# Editing a minibinder against a bacterial N-acetyltransferase

Our target was a bacterial protein N-acetyltransferase of the RimJ/RimL family.

Target sequence: MAGWQPHTSIENSREIIKTVFSAPETYPVVLKETDEVVGSVGITTAKSEVHSAKIADNECEIGYWIGKPYWGQGLIPEAVTELLRHAFKNLKMTAVWCGYFDGNGKSRRVQEKCGFTYSHTEYNKPVPLLNDFRTEHFTKLTFEEWKKQY

Starting minibinder: MVNLLKIVSEAKNAEEAVKLVKEKAKEDMKNMSPEEKKKYKYKVLAQGPTLPDQDMAMNFWEALRKL

Structure prediction before any mutation:
């Protein structure tokens, strides 16, 4: 966008990741001002066994995390917006999925800001290392919906 | 190189997972230049979105930024 400047760069992350790529497409979120990694975003496809959503062929799932000092600054929505363009335009995906554990309002808001809408909830999901079960909500953004918004 | 999914699958709990990441990263980076260490950390942290738990990725980030 001509009047818009991102605070982070996915392209720099891609260049670094491509030198070691043998896994799902993942990208560090790097602050341009300090050149520091503050989080990461990634795409997994139906061919991968590491996605949370039950996704169809030509669909993918986006995941992300961000360091606590950087919460609430719009960094993840900015990075996810660029990753959505990549998924739909370059990877030719028909839909993109996201998920958030019950109670994670920050992640829900990120997904809402990026245009995702609620799809369904999965209960009693085991979570490694927590010896516990969580409820996970899934959201979806189709290519047709994305085109209307972007 | 640290493989976050492998460590998460092998560790007994979150505390041990963080310890294993730190130990492996320290060993791998011991003879690296500052620039090589920066690239190493980028590669490890980029794996975070493949984890089922976003809080673990953040904990690994906190641990690695101090090395």
């Amino acid at each position: 966008m001509a009047g818009w400047q991102p605070h982070t760069s996915i392209e720099n992350s891609r260049e670094i990741i491509k030198t070691v790529f043998s896994a799902p497409e993942t990208y560090p979120v790097v602050l341009k001002e300090t050149d520091e990694v503050v989080g990461s975003v990634g795409i997994t496809t139906a061919k991968s066994e590491v996605h949370s959503a039950k996704i169809a062929d030509n669909e993918c799932e986006i995941g992300y995390w961000i360091g606590k000092p950087y919460w609430g600054q719009g960094l993840i929505p900015e990075a996810v917006t660029e990753l959505l363009r990549h998924a739909f335009k370059n990877l030719k995906m028909t839909a993109v999925w996201c998920g958030y554990f019950d109670g994670n309002g920050k992640s829900r808001r990120v997904q809402e800001k990026c245009g995702f809408t609620y799809s369904h909830t999965e209960y009693n999901k085991p979570v490694p290392l927590l010896n516990d079960f969580r409820t996970e909500h899934f959201t979806k953004l189709t290519f047709e919906e994305w085109k209307k918004q972007y | 190189m640290v493989n976050l999914l492998k460590i998460v699958s092998e560790a007994k709990n979150a505390e041990e997972a963080v310890k294993l990441v730190k130990e492996k990263a320290k060993e791998d980076m011991k003879n690296m230049s500052p620039e090589e260490k920066k690239k190493y950390k980028y590669k490890v942290l980029a794996q975070g979105p493949t984890l089922p738990d976003q809080d673990m990725a953040m904990n690994f980030w906190e641990a690695l930024r101090k090395l």

Every structure and outcome here came from computation, and none was measured in the laboratory.

## Round 1: A14N

We began with A14N, in the binder's second helix, and it was predicted to be tolerated, with no real gain or loss. Ala14 had only grazed the target's Leu129, and the more polar asparagine found no lasting partner.

Other contacts shuffled. The binder's Pro52 moved from the target's Pro128 to Leu129, which the binder's Met56 let go of, while binder residues Asp53 and Gln54 settled against the target's Leu130 and Trp65, respectively. These exchanges brought no net benefit, so the starting design remained the baseline, the best design so far and the one on which the next edit was made.

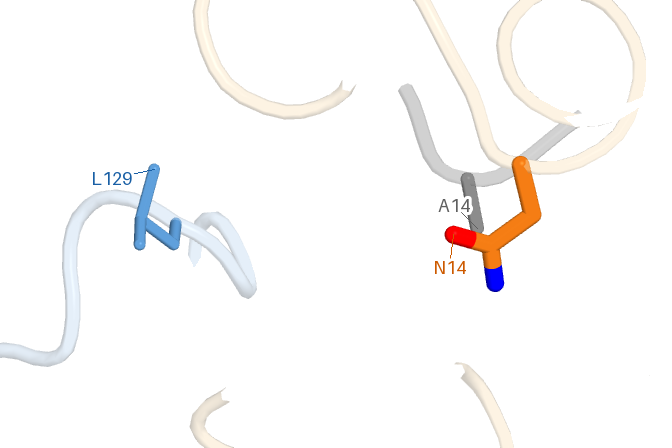
A14N is shown beside the target's Leu129, with the old side chain in gray, the new one in orange and target residues in blue. Throughout, dashed lines are the polar contacts of just the one model drawn; a bond that most other predictions lack is treated as absent in the text.

## Round 2: P49D

P49D, in the third helix, was expected to hurt. The binder's Pro49 had rested against the target's Ser40, Val41, Gly42, Gly63 and Trp65, an uncharged patch of strand residues. With aspartate there, the binder could not be placed reliably, so we had no new contacts to read.

Burying a carboxylate means stripping away its water, and this patch offered no positive charge in return. That was a plausible reason for the loss. The baseline kept its proline.

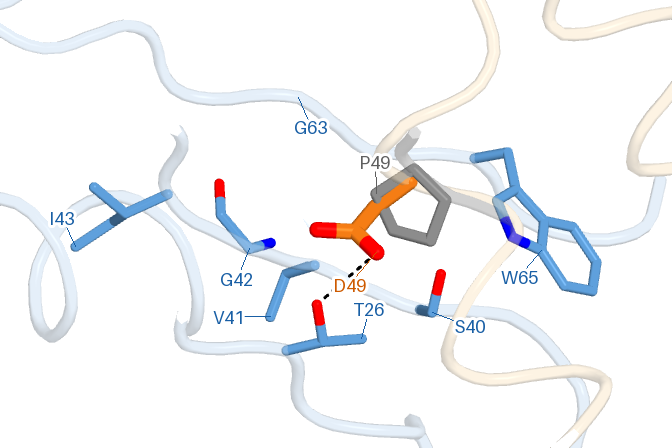
P49D is shown with target residues Thr26, Ser40, Val41, Gly42, Ile43, Gly63 and Trp65.

## Round 3: Y42W

Y42W, earlier in the same helix, performed on a par with the baseline in silico. The binder's Tyr42 had lain across the target's Pro28, Val30 and Val37, and tryptophan covered the same hydrophobic surface. Further along, the binder's Pro49 picked up the target's Tyr64, and its Met58 traded the target's Lys68 for Ile66.

There was apparently room for a larger ring, but no reward for supplying one. Tyrosine stayed.

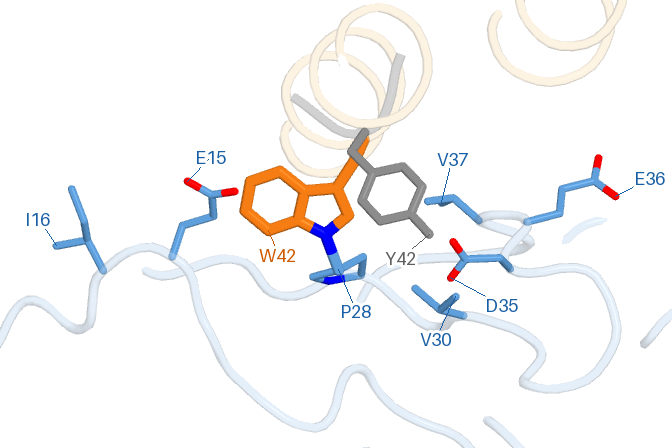
Y42W is shown with target residues Glu15, Ile16, Pro28, Val30, Asp35, Glu36 and Val37.

## Round 4: W61L

With W61L, in the fourth helix, the design was expected to be a weaker binder. Consider what the binder's Trp61 had been doing: it nestled among the target's Trp65, Gly67, Pro69 and Tyr70, and it donated a hydrogen bond to the backbone of Val37. The leucine variant gave no trustworthy bound arrangement.

Leucine is hydrophobic too, but it lacks both the broad, flat ring and the ring NH. Either loss could have mattered, and this edit could not separate them. The baseline retained tryptophan.

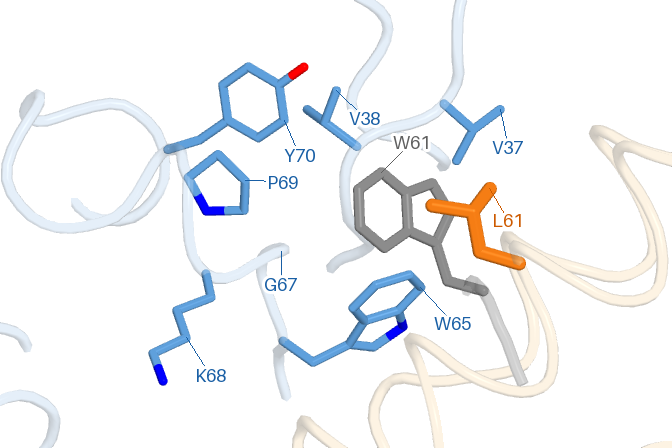
W61L is shown with target residues Val37, Val38, Trp65, Gly67, Lys68, Pro69 and Tyr70.

## Round 5: M58I

M58I, about a turn earlier in that helix, outperformed the baseline in silico. The binder's Met58 had stretched toward the target's Gly67, Lys68 and Trp71, whereas isoleucine sat against Ile66. Elsewhere, the backbone hydrogen bond between the binder's Leu45 and the target's Ser40 disappeared.

Notice that the design improved while giving up contacts. Methionine is long and flexible, and a compact, branched side chain may have fitted this spot with less freedom to lose on binding. That was an inference, since the contacts alone did not account for the gain. M58I was carried forward into the new baseline.

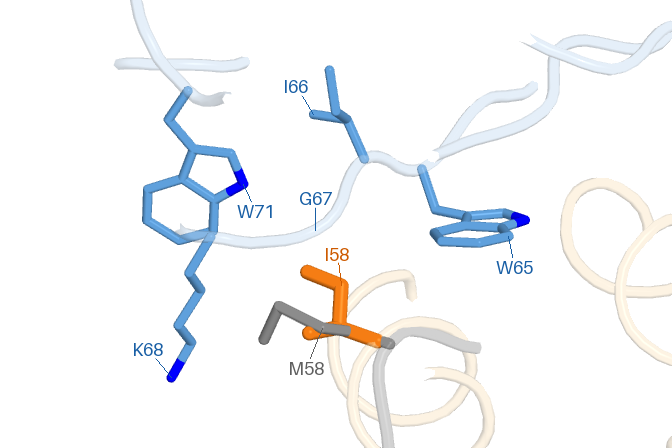
M58I is shown with target residues Trp65, Ile66, Gly67, Lys68 and Trp71.

## Round 6: G48L

G48L, back in the third helix, was predicted to be damaging. The binder's Gly48 had only brushed the target's Trp65. Leucine made fuller contact with that ring, but the neighboring binder residue, Pro49, lost touch with the target's Gly63.

Leucine against tryptophan sounds attractive, and leucine generally suits a helix better than glycine does. Here, though, the extra bulk may have kept the helix from seating closely on the target's strands. Glycine remained in the baseline.

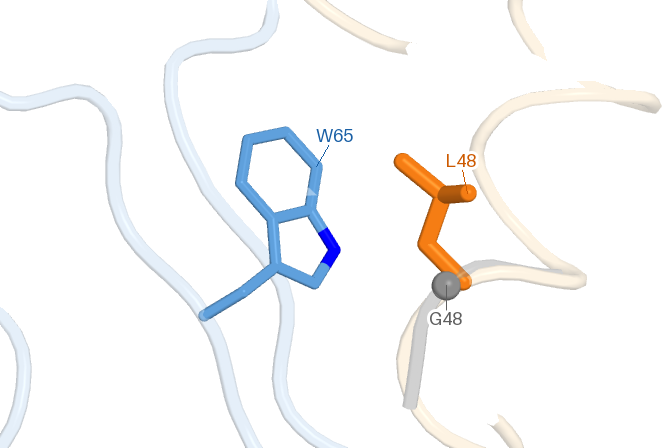
G48L is shown with the target's Trp65.

## Round 7: N59E

N59E, in the fourth helix, was expected neither to help nor to hurt. Neither the binder's Asn59 nor the glutamate replacing it held a persistent contact with the target. The added negative charge presumably stayed in water, with nothing on the target to pair with or repel. The baseline did not change.

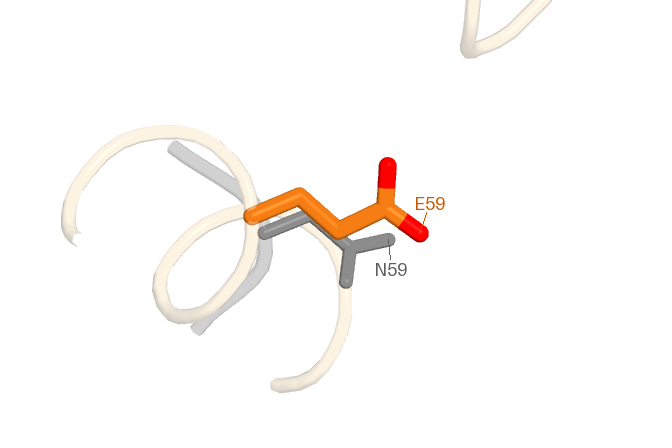
N59E is shown alone, because no target residue is near enough to be drawn.

## Round 8: D53N

D53N, in the loop between the third and fourth helices, was predicted to be tolerated. In this baseline, the binder's Asp53 formed a salt bridge with the target's Arg134. Asparagine, similar in shape but neutral, gave that up and leaned against the target's Phe101 and Val127. The adjacent binder residue, Gln54, also lost its hydrogen bond to the target's Asn104.

Perhaps the new packing offset the polar losses, or perhaps those interactions had been worth little. With no advantage to the swap, aspartate stayed.

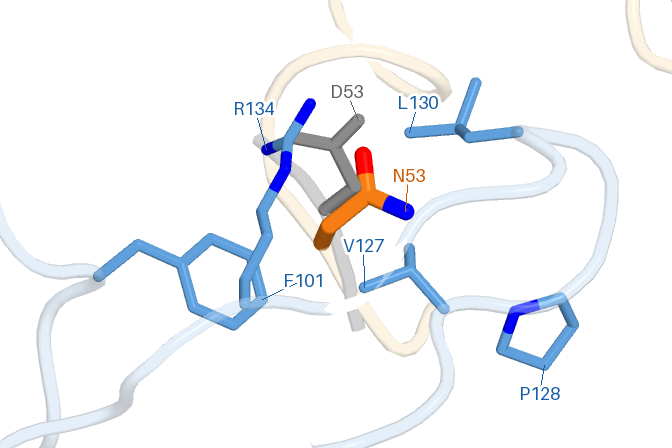
D53N is shown with target residues Phe101, Val127, Pro128, Leu130 and Arg134.

## Round 9: Y42F

Y42F left the predicted binding essentially where it had been. The binder's Tyr42 was now touching the target's Pro28 and Val37, and phenylalanine kept both while also reaching Ile16.

Since the two side chains differ only by a hydroxyl, that group seemed dispensable. As with tryptophan, another ring covered the hydrophobic patch about equally well, and the baseline kept tyrosine.

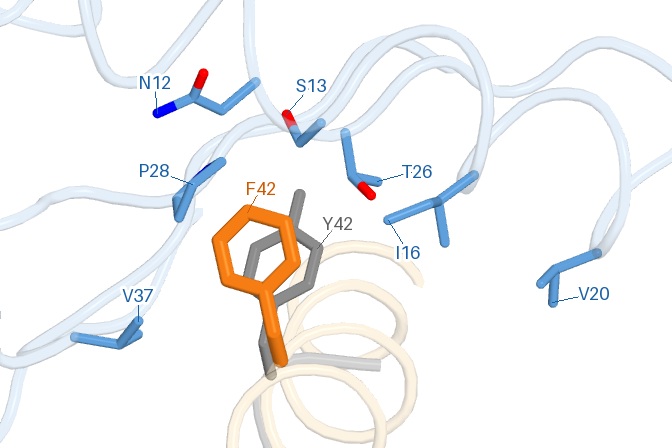
Y42F is shown with target residues Asn12, Ser13, Ile16, Val20, Thr26, Pro28 and Val37.

## Round 10: I58V

I58V, which shortened the side chain by one carbon, matched the baseline in silico. Where the binder's Ile58 had pressed against the target's Ile66, valine only skimmed Ile66 and Trp65.

This sharpened our reading of M58I. If firm contact with Ile66 had been the whole benefit, valine should have given some of it back. A compact, branched shape, which both residues have and methionine lacks, fitted the results better. Isoleucine was retained.

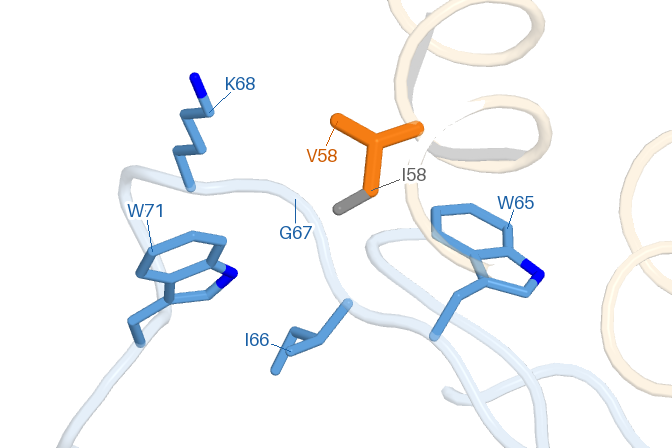
I58V is shown with target residues Trp65, Ile66, Gly67, Lys68 and Trp71.

## Round 11: K38F

K38F, in the third helix, was predicted to be neutral. The binder's Lys38 had lain against the target's Asp35 and formed a salt bridge with it. Phenylalanine made only glancing contact with Asp35 and Val37, while the binder's Ala46 gained contact with the target's Pro28.

So another salt bridge went at no evident cost. Ion pairs on a protein surface compete with water and often contribute little, which may have been the case here. Lysine stayed in the baseline.

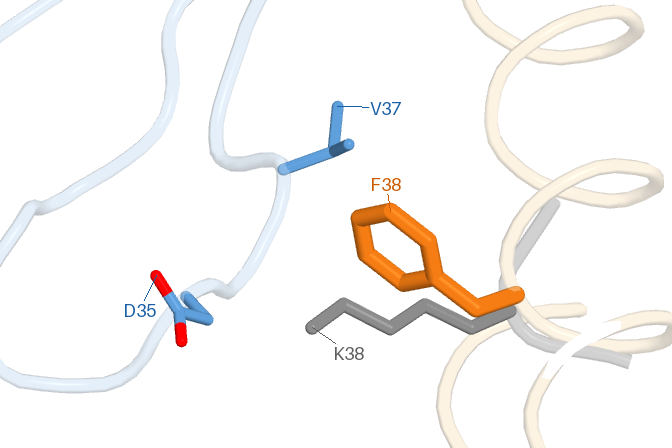
K38F is shown with target residues Asp35 and Val37.

## Round 12: P49A

With P49A, the design was expected to be a much stronger binder. The binder's Pro49 had been touching the target's Thr26, Ser40, Val41, Gly42, Gly63 and Trp65. Alanine kept only Ser40 and Val41, but it added a backbone hydrogen bond to Ser40.

Its binder neighbors adjusted as well. Leu45 recovered its own backbone hydrogen bond to Ser40, and Ala46 exchanged a backbone hydrogen bond to the target's Thr26 for close contact with Thr26 and Tyr27.

Why might that have helped so much? Proline has no backbone NH, and its ring distorts a helix. Alanine restores the NH and takes up little room, which probably let this stretch settle against the target's strands. Aspartate also has that NH, yet it had underperformed, so the site seemed to want a small, uncharged residue as well as a free backbone. P49A joined M58I in the new baseline.

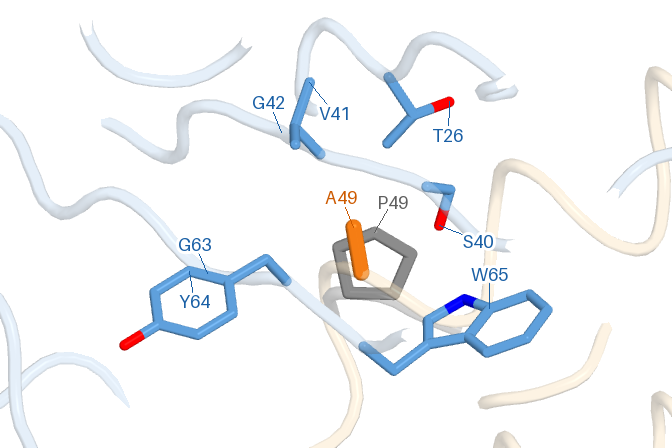
P49A is shown with target residues Thr26, Ser40, Val41, Gly42, Gly63, Tyr64 and Trp65.

## Round 13: L5Q

L5Q, in the first helix, was predicted to be tolerated without being advantageous. The binder's Leu5 had touched the target's Val50 in the starting design but had no regular partner in this baseline. Glutamine reached Val50, and a backbone-to-backbone hydrogen bond appeared between the binder's Ala49 and the target's Tyr64.

The added contacts brought no clear improvement, a reminder that a modelled interaction need not be a useful one. We stayed with leucine.

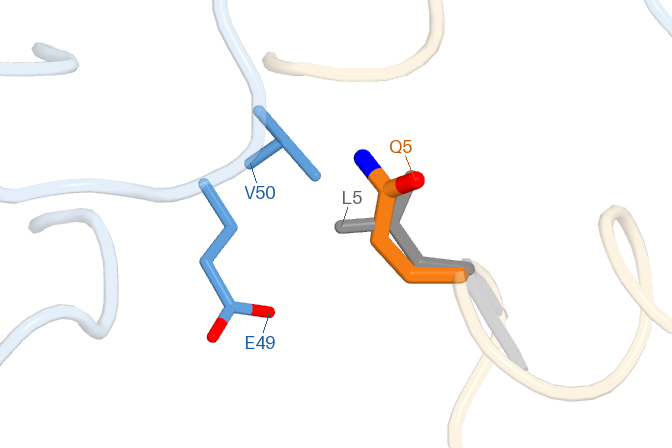
L5Q is shown with target residues Glu49 and Val50.

## Round 14: Y42R

Y42R performed about as well as the baseline in silico. Here the binder's Tyr42 covered the target's Pro28, Val30 and Val37 and donated a hydrogen bond to the backbone of Asp35. Arginine lost Pro28, preserved the rest and added a salt bridge with Asp35.

Arginine's long hydrocarbon stem can stand in for part of a ring while its charged tip reaches an acid. The position thus seemed to accept varied large side chains, provided they covered some of the hydrophobic patch. Tyrosine again remained.

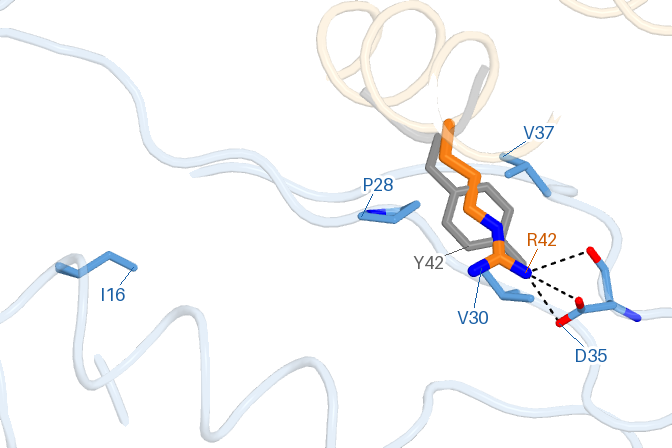
Y42R is shown with target residues Ile16, Pro28, Val30, Asp35 and Val37.

## Round 15: A57P

A57P, in the fourth helix, was expected to hurt badly. The binder's Ala57 had been tucked against the target's Trp65. With proline, the binder shifted on the target, and this position met Leu130 instead. The binder's Gln54 lost its hydrogen bonds to the target's Asn104 and the backbone of Tyr64, and its Ile58 came away from the target's Ile66.

Proline probably distorted the helix that presented all these side chains, so the damage spread beyond the edited position. The baseline kept alanine.

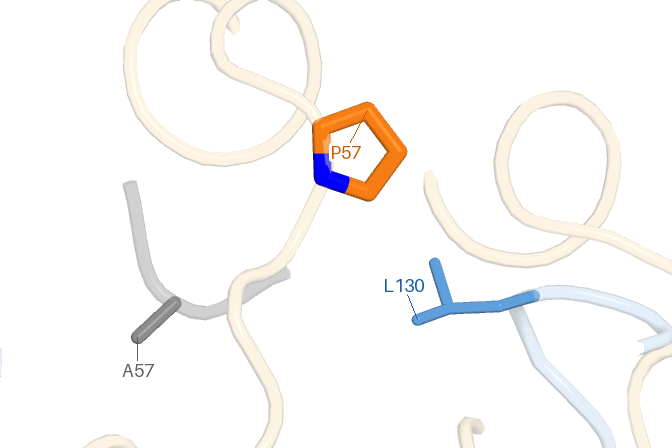
A57P is shown with the target's Leu130, with the old binder laid onto the new pose.

## Round 16: K39R

K39R, in the third helix, was predicted to make no appreciable difference. Neither the binder's Lys39 nor the arginine engaged the target consistently, and the swap preserved a long, positively charged side chain. The baseline stood.

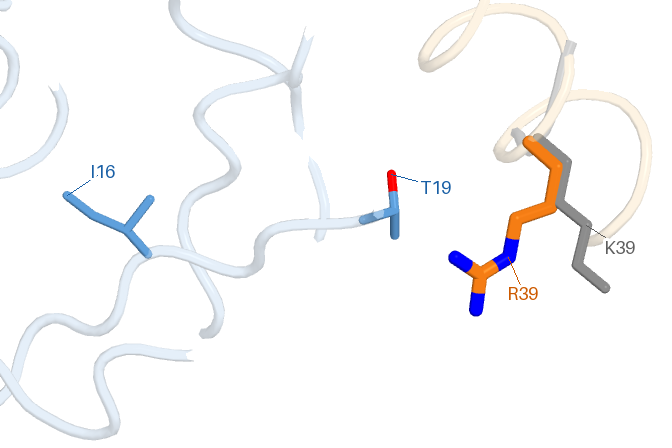
K39R is shown with target residues Ile16 and Thr19.

## The resulting design: M58I+P49A

The best design overall was M58I+P49A. It far outperformed the starting minibinder in silico, and its interface was predicted with confidence.

Final sequence: MVNLLKIVSEAKNAEEAVKLVKEKAKEDMKNMSPEEKKKYKYKVLAQGATLPDQDMAINFWEALRKL

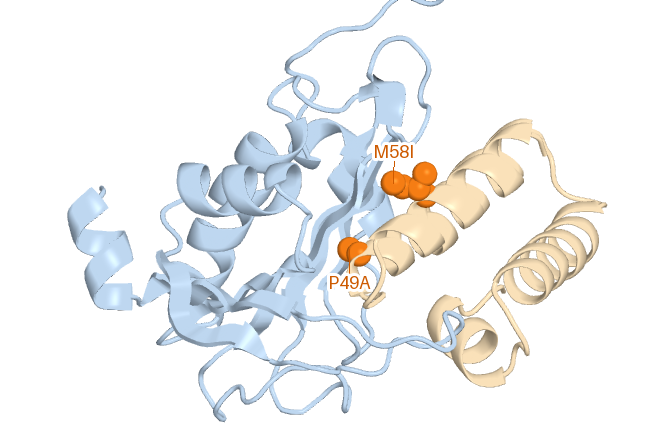
The final complex is shown with the target in pale blue, the binder in pale orange and the side chains that differ from the start as orange spheres.

So what did this target want? The predictions favored an interface carried by the binder's third and fourth helices. In the third, they favored a small, uncharged residue with a free backbone NH at position 49, where alanine joined Leu45 and Ala46 in hydrogen bonding to the target's Ser40. Glycine was preferred to leucine at position 48. Position 42 accepted any of the aromatic residues tried, or arginine, over the target's Val37 and its neighbors.

In the fourth helix, the predictions favored tryptophan at position 61, alanine at 57 against the target's Trp65, and isoleucine or valine at 58 near the target's Ile66. The binder's Gln54 supplied hydrogen bonds, though it was never edited. Edits at binder positions 5, 14, 39 and 59 mattered little, as did removing the salt bridge at 38 or 53.

The things to avoid, by these predictions, were proline at 49 or 57, a negative charge at 49, bulk at 48 and the loss of the tryptophan ring at 61.